Interviewer: The target is a LytTR family DNA-binding domain-containing protein from Actinomycetes: PEEQPRRVVGVRENRMVLLRLPEVLFAESDGNDVWLSTDQGRLRAASPGLDKLDHELTHAGFLRVHRQYVVNLNRIREVERREKGELILVMDDHENTMVPVSRRNARAVRLALGI

The starting nanobody, numbered sequentially like the target, is: QVQLQESGGGLVQPGGSLRLSCTASESLSDFLRVGWYRQISGKERELVARIRSSDGSIDYSDSVKGRFTITRDNTKNTVYLQMNSLKRGDTAVYYCNAHIYDDDGVKKIWGQGTQVTVSS

Computed backbone of the complex, before any changes:
Amino acid sequence: PEEQPRRVVGVRENRMVLLRLPEVLFAESDGNDVWLSTDQGRLRAASPGLDKLDHELTHAGFLRVHRQYVVNLNRIREVERREKGELILVMDDHENTMVPVSRRNARAVRLALGI
Amino acid sequence: QVQLQESGGGLVQPGGSLRLSCTASESLSDFLRVGWYRQISGKERELVARIRSSDGSIDYSDSVKGRFTITRDNTKNTVYLQMNSLKRGDTAVYYCNAHIYDDDGVKKIWGQGTQVTVSS
Repeated sequence: PEEQPRRVVGVRENRMVLLRLPEVLFAESDGNDVWLSTDQGRLRAASPGLDKLDHELTHAGFLRVHRQYVVNLNRIREVERREKGELILVMDDHENTMVPVSRRNARAVRLALGI
Repeated sequence: QVQLQESGGGLVQPGGSLRLSCTASESLSDFLRVGWYRQISGKERELVARIRSSDGSIDYSDSVKGRFTITRDNTKNTVYLQMNSLKRGDTAVYYCNAHIYDDDGVKKIWGQGTQVTVSS
């Protein structure tokens, strides 16, 4: 099998920052740029799009949970279920960031987390 | 669109108390998270206290734990921050913040802020 990437590349002040996968909590698209939330703070991703990043991180412990979010499954602290069955992921960062799960991705998220 | 209005700020002596209020334009029961942040001049906005609606749990920053209390009154759509034993270092603009779930996911709403000044 092909080796999975061990680093994700962010950009800070015109420098490339090489991040190990466990350091990355999630990636978020704001429509034009992809942003990485990491143990080192928030960085713009070098990847030009969330779809490409999702593809690169497939089977590396990351999962697309929403059109705008790819999360590190190993960095989820808890899952909140809303009354209508919607899922909210609470990440294990200091802020306990809340990441929504889209209805389209909910089944995959439940399977991946065993819930 | 959800709006948050803070009130209750002012000038107070060290050791004194203030109560801040944040009134929401919509029911607090629709919020995922509601709370208070502050911005000390020259610093980044930081968490003070917040309530998670799913289980009612409360997070306080270490700097205010034991001195500040966050409460809510759902009948008035208001969140309160009781600030006791105020110190000069508590001087800041205090902001109400809420997280709501809407069609596009989780949305963050901020109030305009209320100034708290602790000075003799």

Designer: All structures and effects on binding here are computed predictions, not measurements.

Interviewer: What happens when the binder takes R to Y at position 50, S to N at 54 and V to G at 106?

Designer: In CDR2, R50 hydrogen-bonds to the backbone of target E95, and S54 to target E80. V106, in CDR3, rests against target P100. Predicted affinity decreases. No reliable pose emerges, so the cause is uncertain.

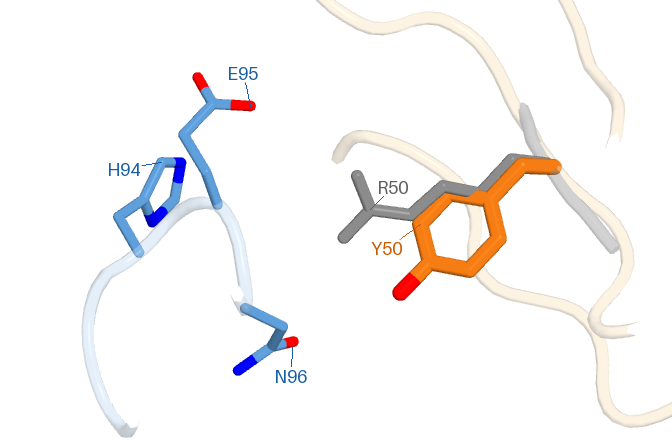
R to Y at position 50, overlaid on the earlier pose near H94, E95 and N96, with the old side chain gray, the new orange and target residues blue. Here and below, any dashes link polar atoms that lie close in one sampled model; the text goes by what most predictions agree on, which may be fewer bonds.

Interviewer: And R to L at position 52, D to R at 104 and G to S at 105?

Designer: R52 forms salt bridges with target E78 and E80, while D104 and G105 graze target H66 and P100, respectively. This mutant is expected to be a weaker binder. Its placement is uncertain, but leucine cannot pair with those glutamates.

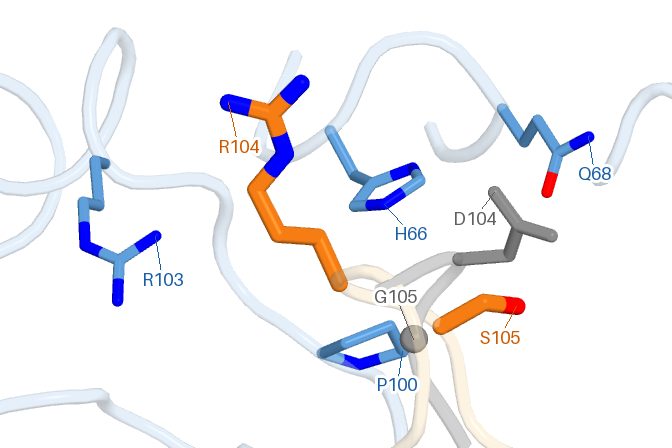
D to R at position 104 and G to S at 105, overlaid on the earlier pose near target H66 and P100.

Interviewer: What about R to H at position 52, S to M at 54, Y to P at 101 and D to N at 104?

Designer: Besides the contacts described for 52, 54 and 104, this involves Y101, which lies against target R82, E86 and I88. Predicted affinity decreases sharply, with no dependable pose. Weaker charge pairing and proline's constraint on CDR3 could both contribute.

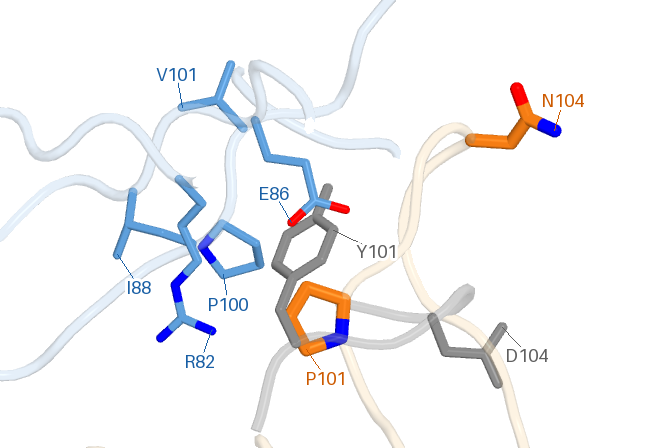
Y to P at position 101 and D to N at 104, near target R82, E86 and I88.

Interviewer: Suppose we take R to D at position 52, Y to L at 101 and D to E at 104?

Designer: These replace the arginine pairing with target E78 and E80, the tyrosine against target I88 and the aspartate skimming target H66. The combination is expected to hurt. The pose is unresolved, though aspartate might repel those glutamates.

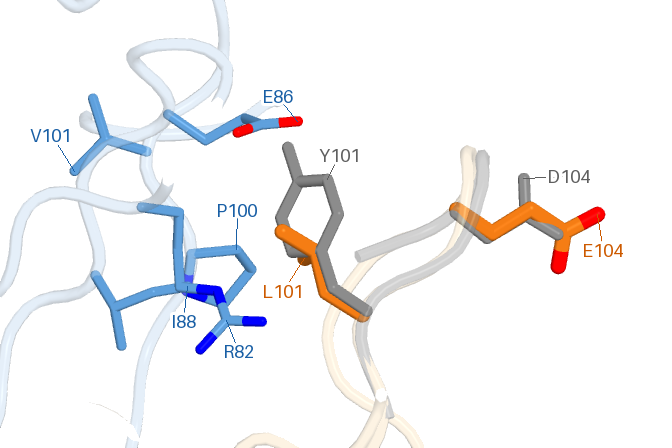
Y to L at position 101 and D to E at 104, near target E86 and I88.

Interviewer: How about L to I at position 32, R to F at 33, R to T at 50 and S to G at 54?

Designer: In CDR1, L32 nestles against target R82, I88 and M98. R33 hydrogen-bonds to the target backbone at E95 and N96 and leans on M98. R50 and S54 bond to target E95 and E80. A much weaker binder is expected. No trustworthy pose forms, perhaps because several hydrogen-bond donors disappear together.

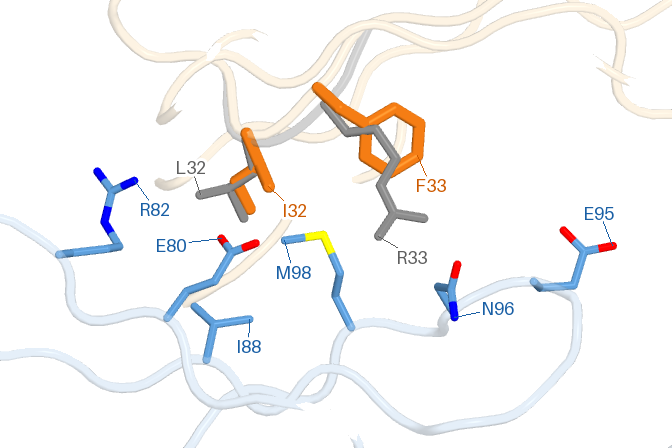
L to I at position 32 and R to F at 33, overlaid on the earlier pose near target I88, N96 and M98.

Interviewer: And Y to L at position 101 alone?

Designer: The tyrosine contacts target R82, E86 and I88. This substitution is expected to enhance affinity greatly, and the mutant becomes the current lead. Leucine keeps E86 and I88 but leaves R82. A compact aliphatic side chain probably fits better here, so the earlier loss with L101 likely came from its companions.

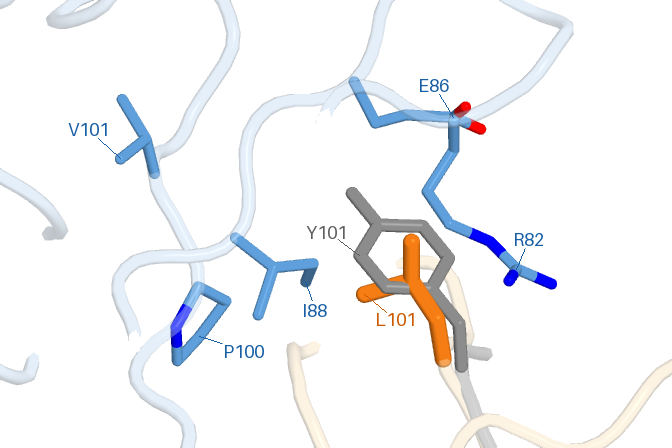
Y to L at position 101, near target R82, E86 and I88.

Interviewer: On that lead, what about L to N at position 32, R to Y at 50, S to K at 54 and V to L at 106?

Designer: L32 sits against target R82, I88 and M98, R50 bonds to target E95, and S54 and V106 rest on target E80 and P100. Predicted affinity falls steeply. Without a credible pose, I can only suggest that asparagine suits that largely nonpolar patch poorly.

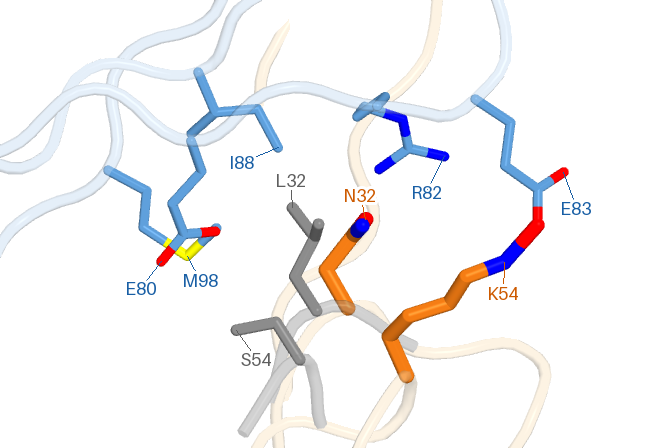
L to N at position 32 and S to K at 54, near target E80, I88 and M98.

Interviewer: What does I to K at position 100 do?

Designer: Binder I100, in CDR3, has no persistent target contact. Predicted affinity is essentially unchanged, so the lead stays. Lysine makes no lasting contact either, which probably explains the indifference.

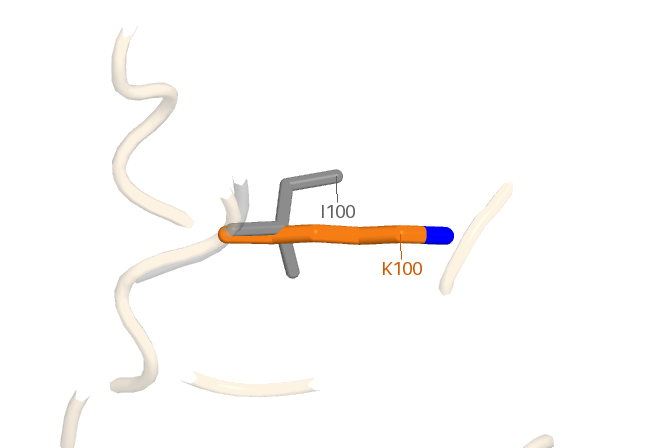
I to K at position 100, with no target residue close enough to draw.

Interviewer: And F to L at position 31, H to D at 99 and G to L at 105?

Designer: F31 brushes target R82, H99 has no steady contact in this lead, and G105 grazes target H66 and P100. The trio is expected to help and is carried forward. L31 and D99 change little in contact, while L105 also brushes target Q68. Binder D30 gains a backbone hydrogen bond to target R82, though binder R52 nears the like-charged target R77. Subtle loop adjustment may be responsible, but no substitution can be singled out.

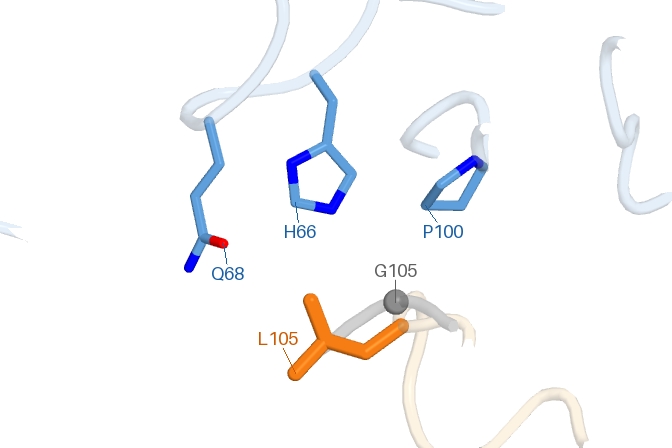
G to L at position 105, near target H66, Q68 and P100.

Interviewer: What about L to E at position 32, R to W at 33 and D to S at 59?

Designer: L32 lies against target R82, I88 and M98, R33 bonds to target N96's backbone and covers M98, and D59 skims N96. These are expected to reduce affinity severely. The pose is unreliable, but burying a charge beside target I88 could be costly.

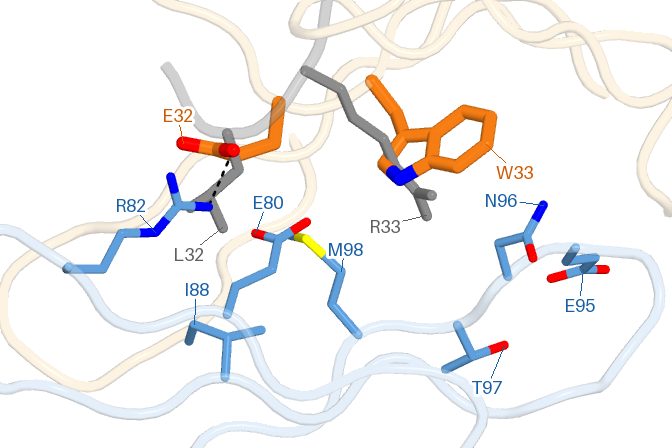
L to E at position 32 and R to W at 33, near target I88, N96 and M98.

Interviewer: How does I to K at position 100 fare in the current lead?

Designer: I100 still lacks a steady target contact. Expected affinity stays about level, and the substitution is not kept. Lysine finds no partner, and binder D30 loses its backbone bond to target R82, suggesting that bond matters little.

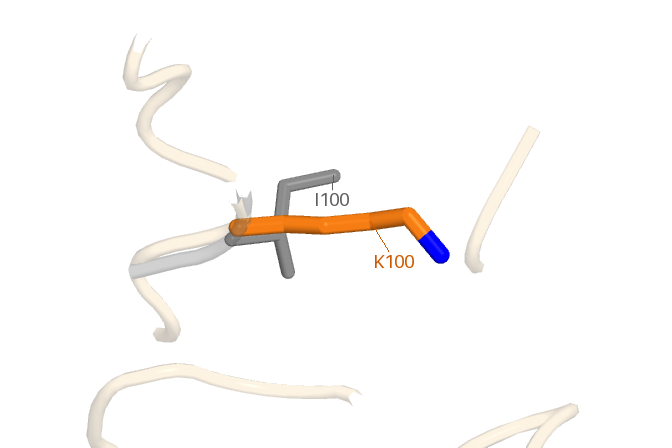
I to K at position 100, with no target residue within drawing range.

Interviewer: And R to W at position 33, S to K at 54 and L to N at 101?

Designer: R33 engages target N96 and M98, S54 grazes target E80, and L101 sits against target E86 and I88. This is expected to be a far weaker binder. No convincing pose appears; losing arginine's hydrogen bonding or leucine's nonpolar packing might explain it.

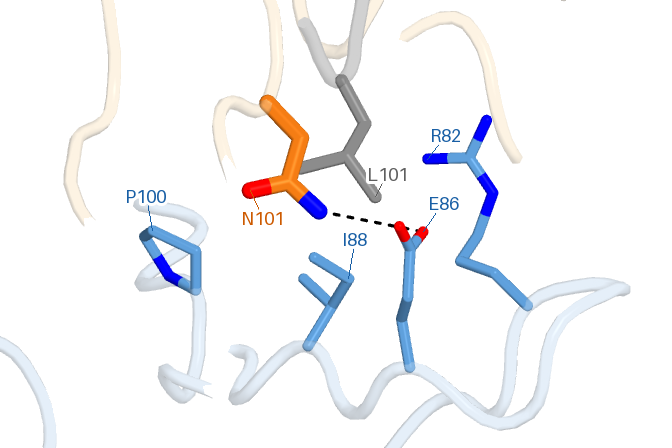
L to N at position 101, near target E86 and I88.

Interviewer: What about D to N at position 30, S to D at 53, D to E at 102 and D to G at 104?

Designer: D30 and D104 make backbone hydrogen bonds to target R82 and H66, respectively, and D104 also touches target S102. S53 and D102 have no stable contacts. Predicted affinity increases, making this the current lead. D53 forms a salt bridge with target R82, G104 keeps the H66 bond, and N30 and E102 have no steady partners. The new charge pair plausibly contributes, though it is not isolated.

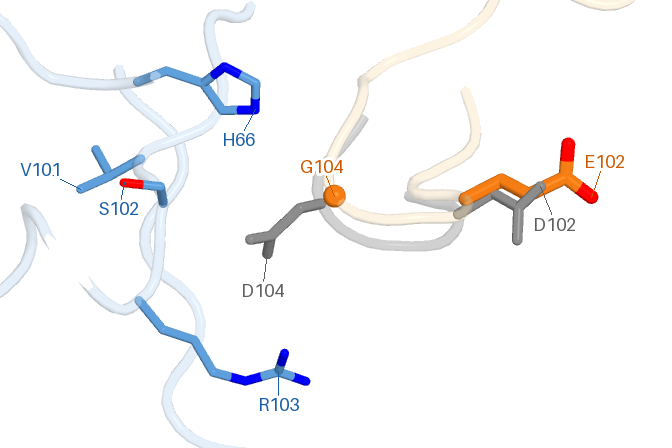
D to E at position 102 and D to G at 104, near target H66, S102 and R103.

Interviewer: Suppose we take S to R at position 29, L to A at 31, L to M at 32 and G to L at 104?

Designer: S29's backbone bonds to target R82, which L31 brushes. L32 contacts target R82, I88 and M98, and G104 bonds to target H66. The set is expected to hurt badly. R29 and A31 only graze R82, and M32 keeps leucine's partners. L104 retains its bond and adds target E86, S102 and R103, while binder V106 loses target M98. The added bulk may displace CDR3, or R29 may repel target R82.

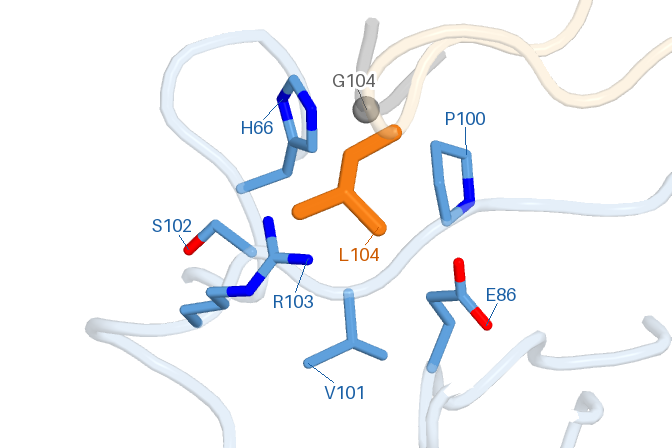
G to L at position 104, near target H66, E86, S102 and R103.

Interviewer: And R to L at position 33 by itself?

Designer: R33 bonds to the target backbone at E95 and N96 and lies against M98. Predicted affinity drops sharply. Leucine preserves the M98 packing but cannot make those hydrogen bonds, so they are probably central to arginine's value.

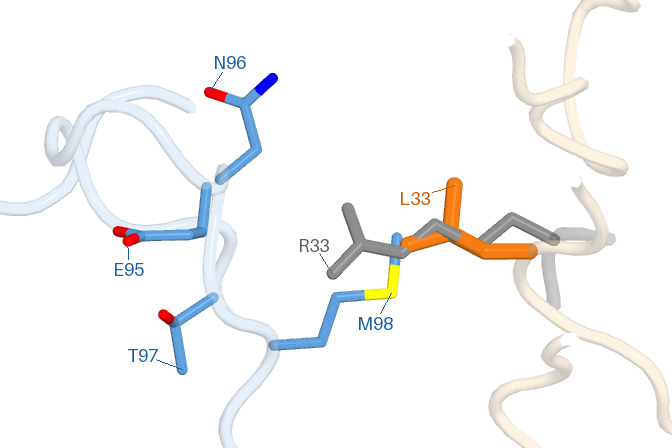
R to L at position 33, near target E95, N96 and M98.

Interviewer: What about S to G at position 29, R to I at 33, R to P at 50 and D to E at 99?

Designer: S29 bonds to target R82, both arginines bond to the target's E95 loop, and D99 brushes target M98. A large reduction in affinity is expected. G29 and P50 lose contact, I33 keeps only M98, and E99 still grazes it. Binder N30 and L31 gain hydrogen bonds to target R82, but D53's salt bridge disappears. Releasing the target loop is a likely cause.

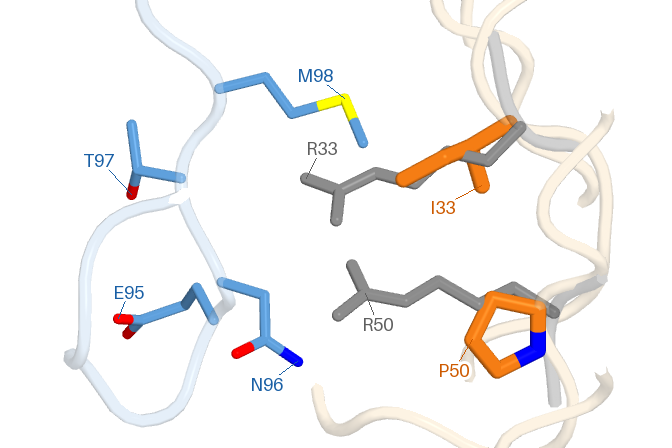
R to I at position 33 and R to P at 50, near target E95, N96 and M98.

Interviewer: And D to M at position 99?

Designer: D99 only skims target M98. Predicted affinity hardly moves, so the lead stands. Methionine packs against M98, and binder N30 and L31 bond to target R82. However, binder S29 and D53 lose R82, and S54 loses target E80. Gains and losses may cancel.

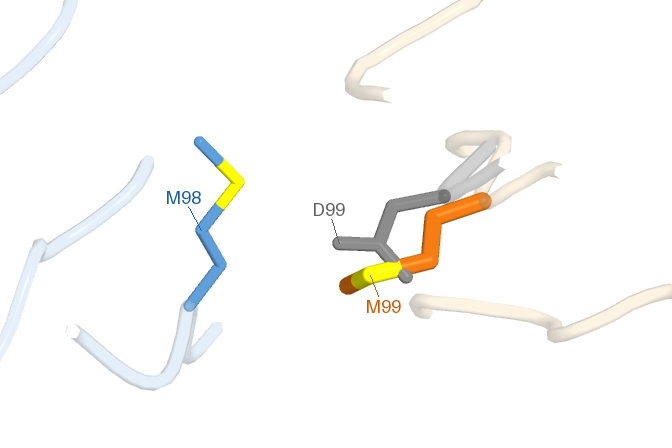
D to M at position 99, beside target M98.

Interviewer: What about R to L at position 52, D to E at 59 and L to Y at 101?

Designer: R52 pairs with target E78 and E80, D59 has no steady partner, and L101 contacts target E86 and I88. This mutant is expected to be much weaker as a binder. L52 merely brushes target E80 and M98, E59 grazes target R77 and N96, and Y101 keeps leucine's partners. Binder R50 gains a bond to target N96, but S29, D53 and S54 lose their contacts. Both the missing salt bridges and the restored tyrosine probably contribute.

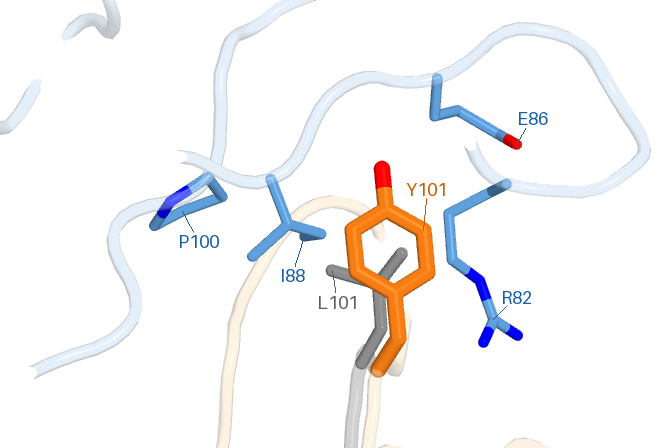
L to Y at position 101, near target R82, E86 and I88.

Interviewer: Which design comes out best overall?

Designer: The lead that adds N30, L31, D53, D99, L101, E102, G104 and L105 to the starting nanobody. Its modelled interface is confident, and its predicted affinity is far higher: QVQLQESGGGLVQPGGSLRLSCTASESLSNLLRVGWYRQISGKERELVARIRDSDGSIDYSDSVKGRFTITRDNTKNTVYLQMNSLKRGDTAVYYCNADILEDGLVKKIWGQGTQVTVSS

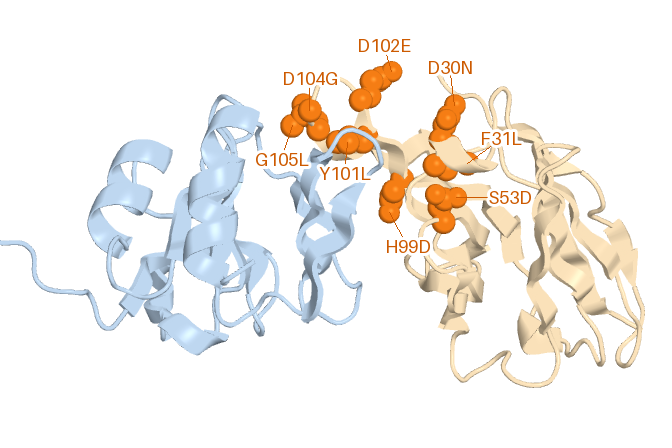
The final complex, with the target pale blue, the binder pale orange and side chains differing from the start as orange spheres.

Interviewer: So what does this target want from a binder?

Designer: The predictions favor arginine at binder position 33, hydrogen-bonding to the target's E95 and N96 backbone, and leucine over tyrosine at 101, against target E86 and I88. Single substitutions support both.

Evidence from combined substitutions favors R50 for target E95, R52 for target E78 and E80, and L32 against target I88 and M98. The lead also places D53 opposite target R82, G104 and L105 by target H66, and V106 on target M98 and P100, though their separate contributions are unknown. Binder positions 99 and 100 appear tolerant.

The predictions argue against stripping the interface arginines, putting polar residues at 32 or 101 and, more tentatively, adding bulk at 104. Extra contacts alone do not ensure higher predicted affinity.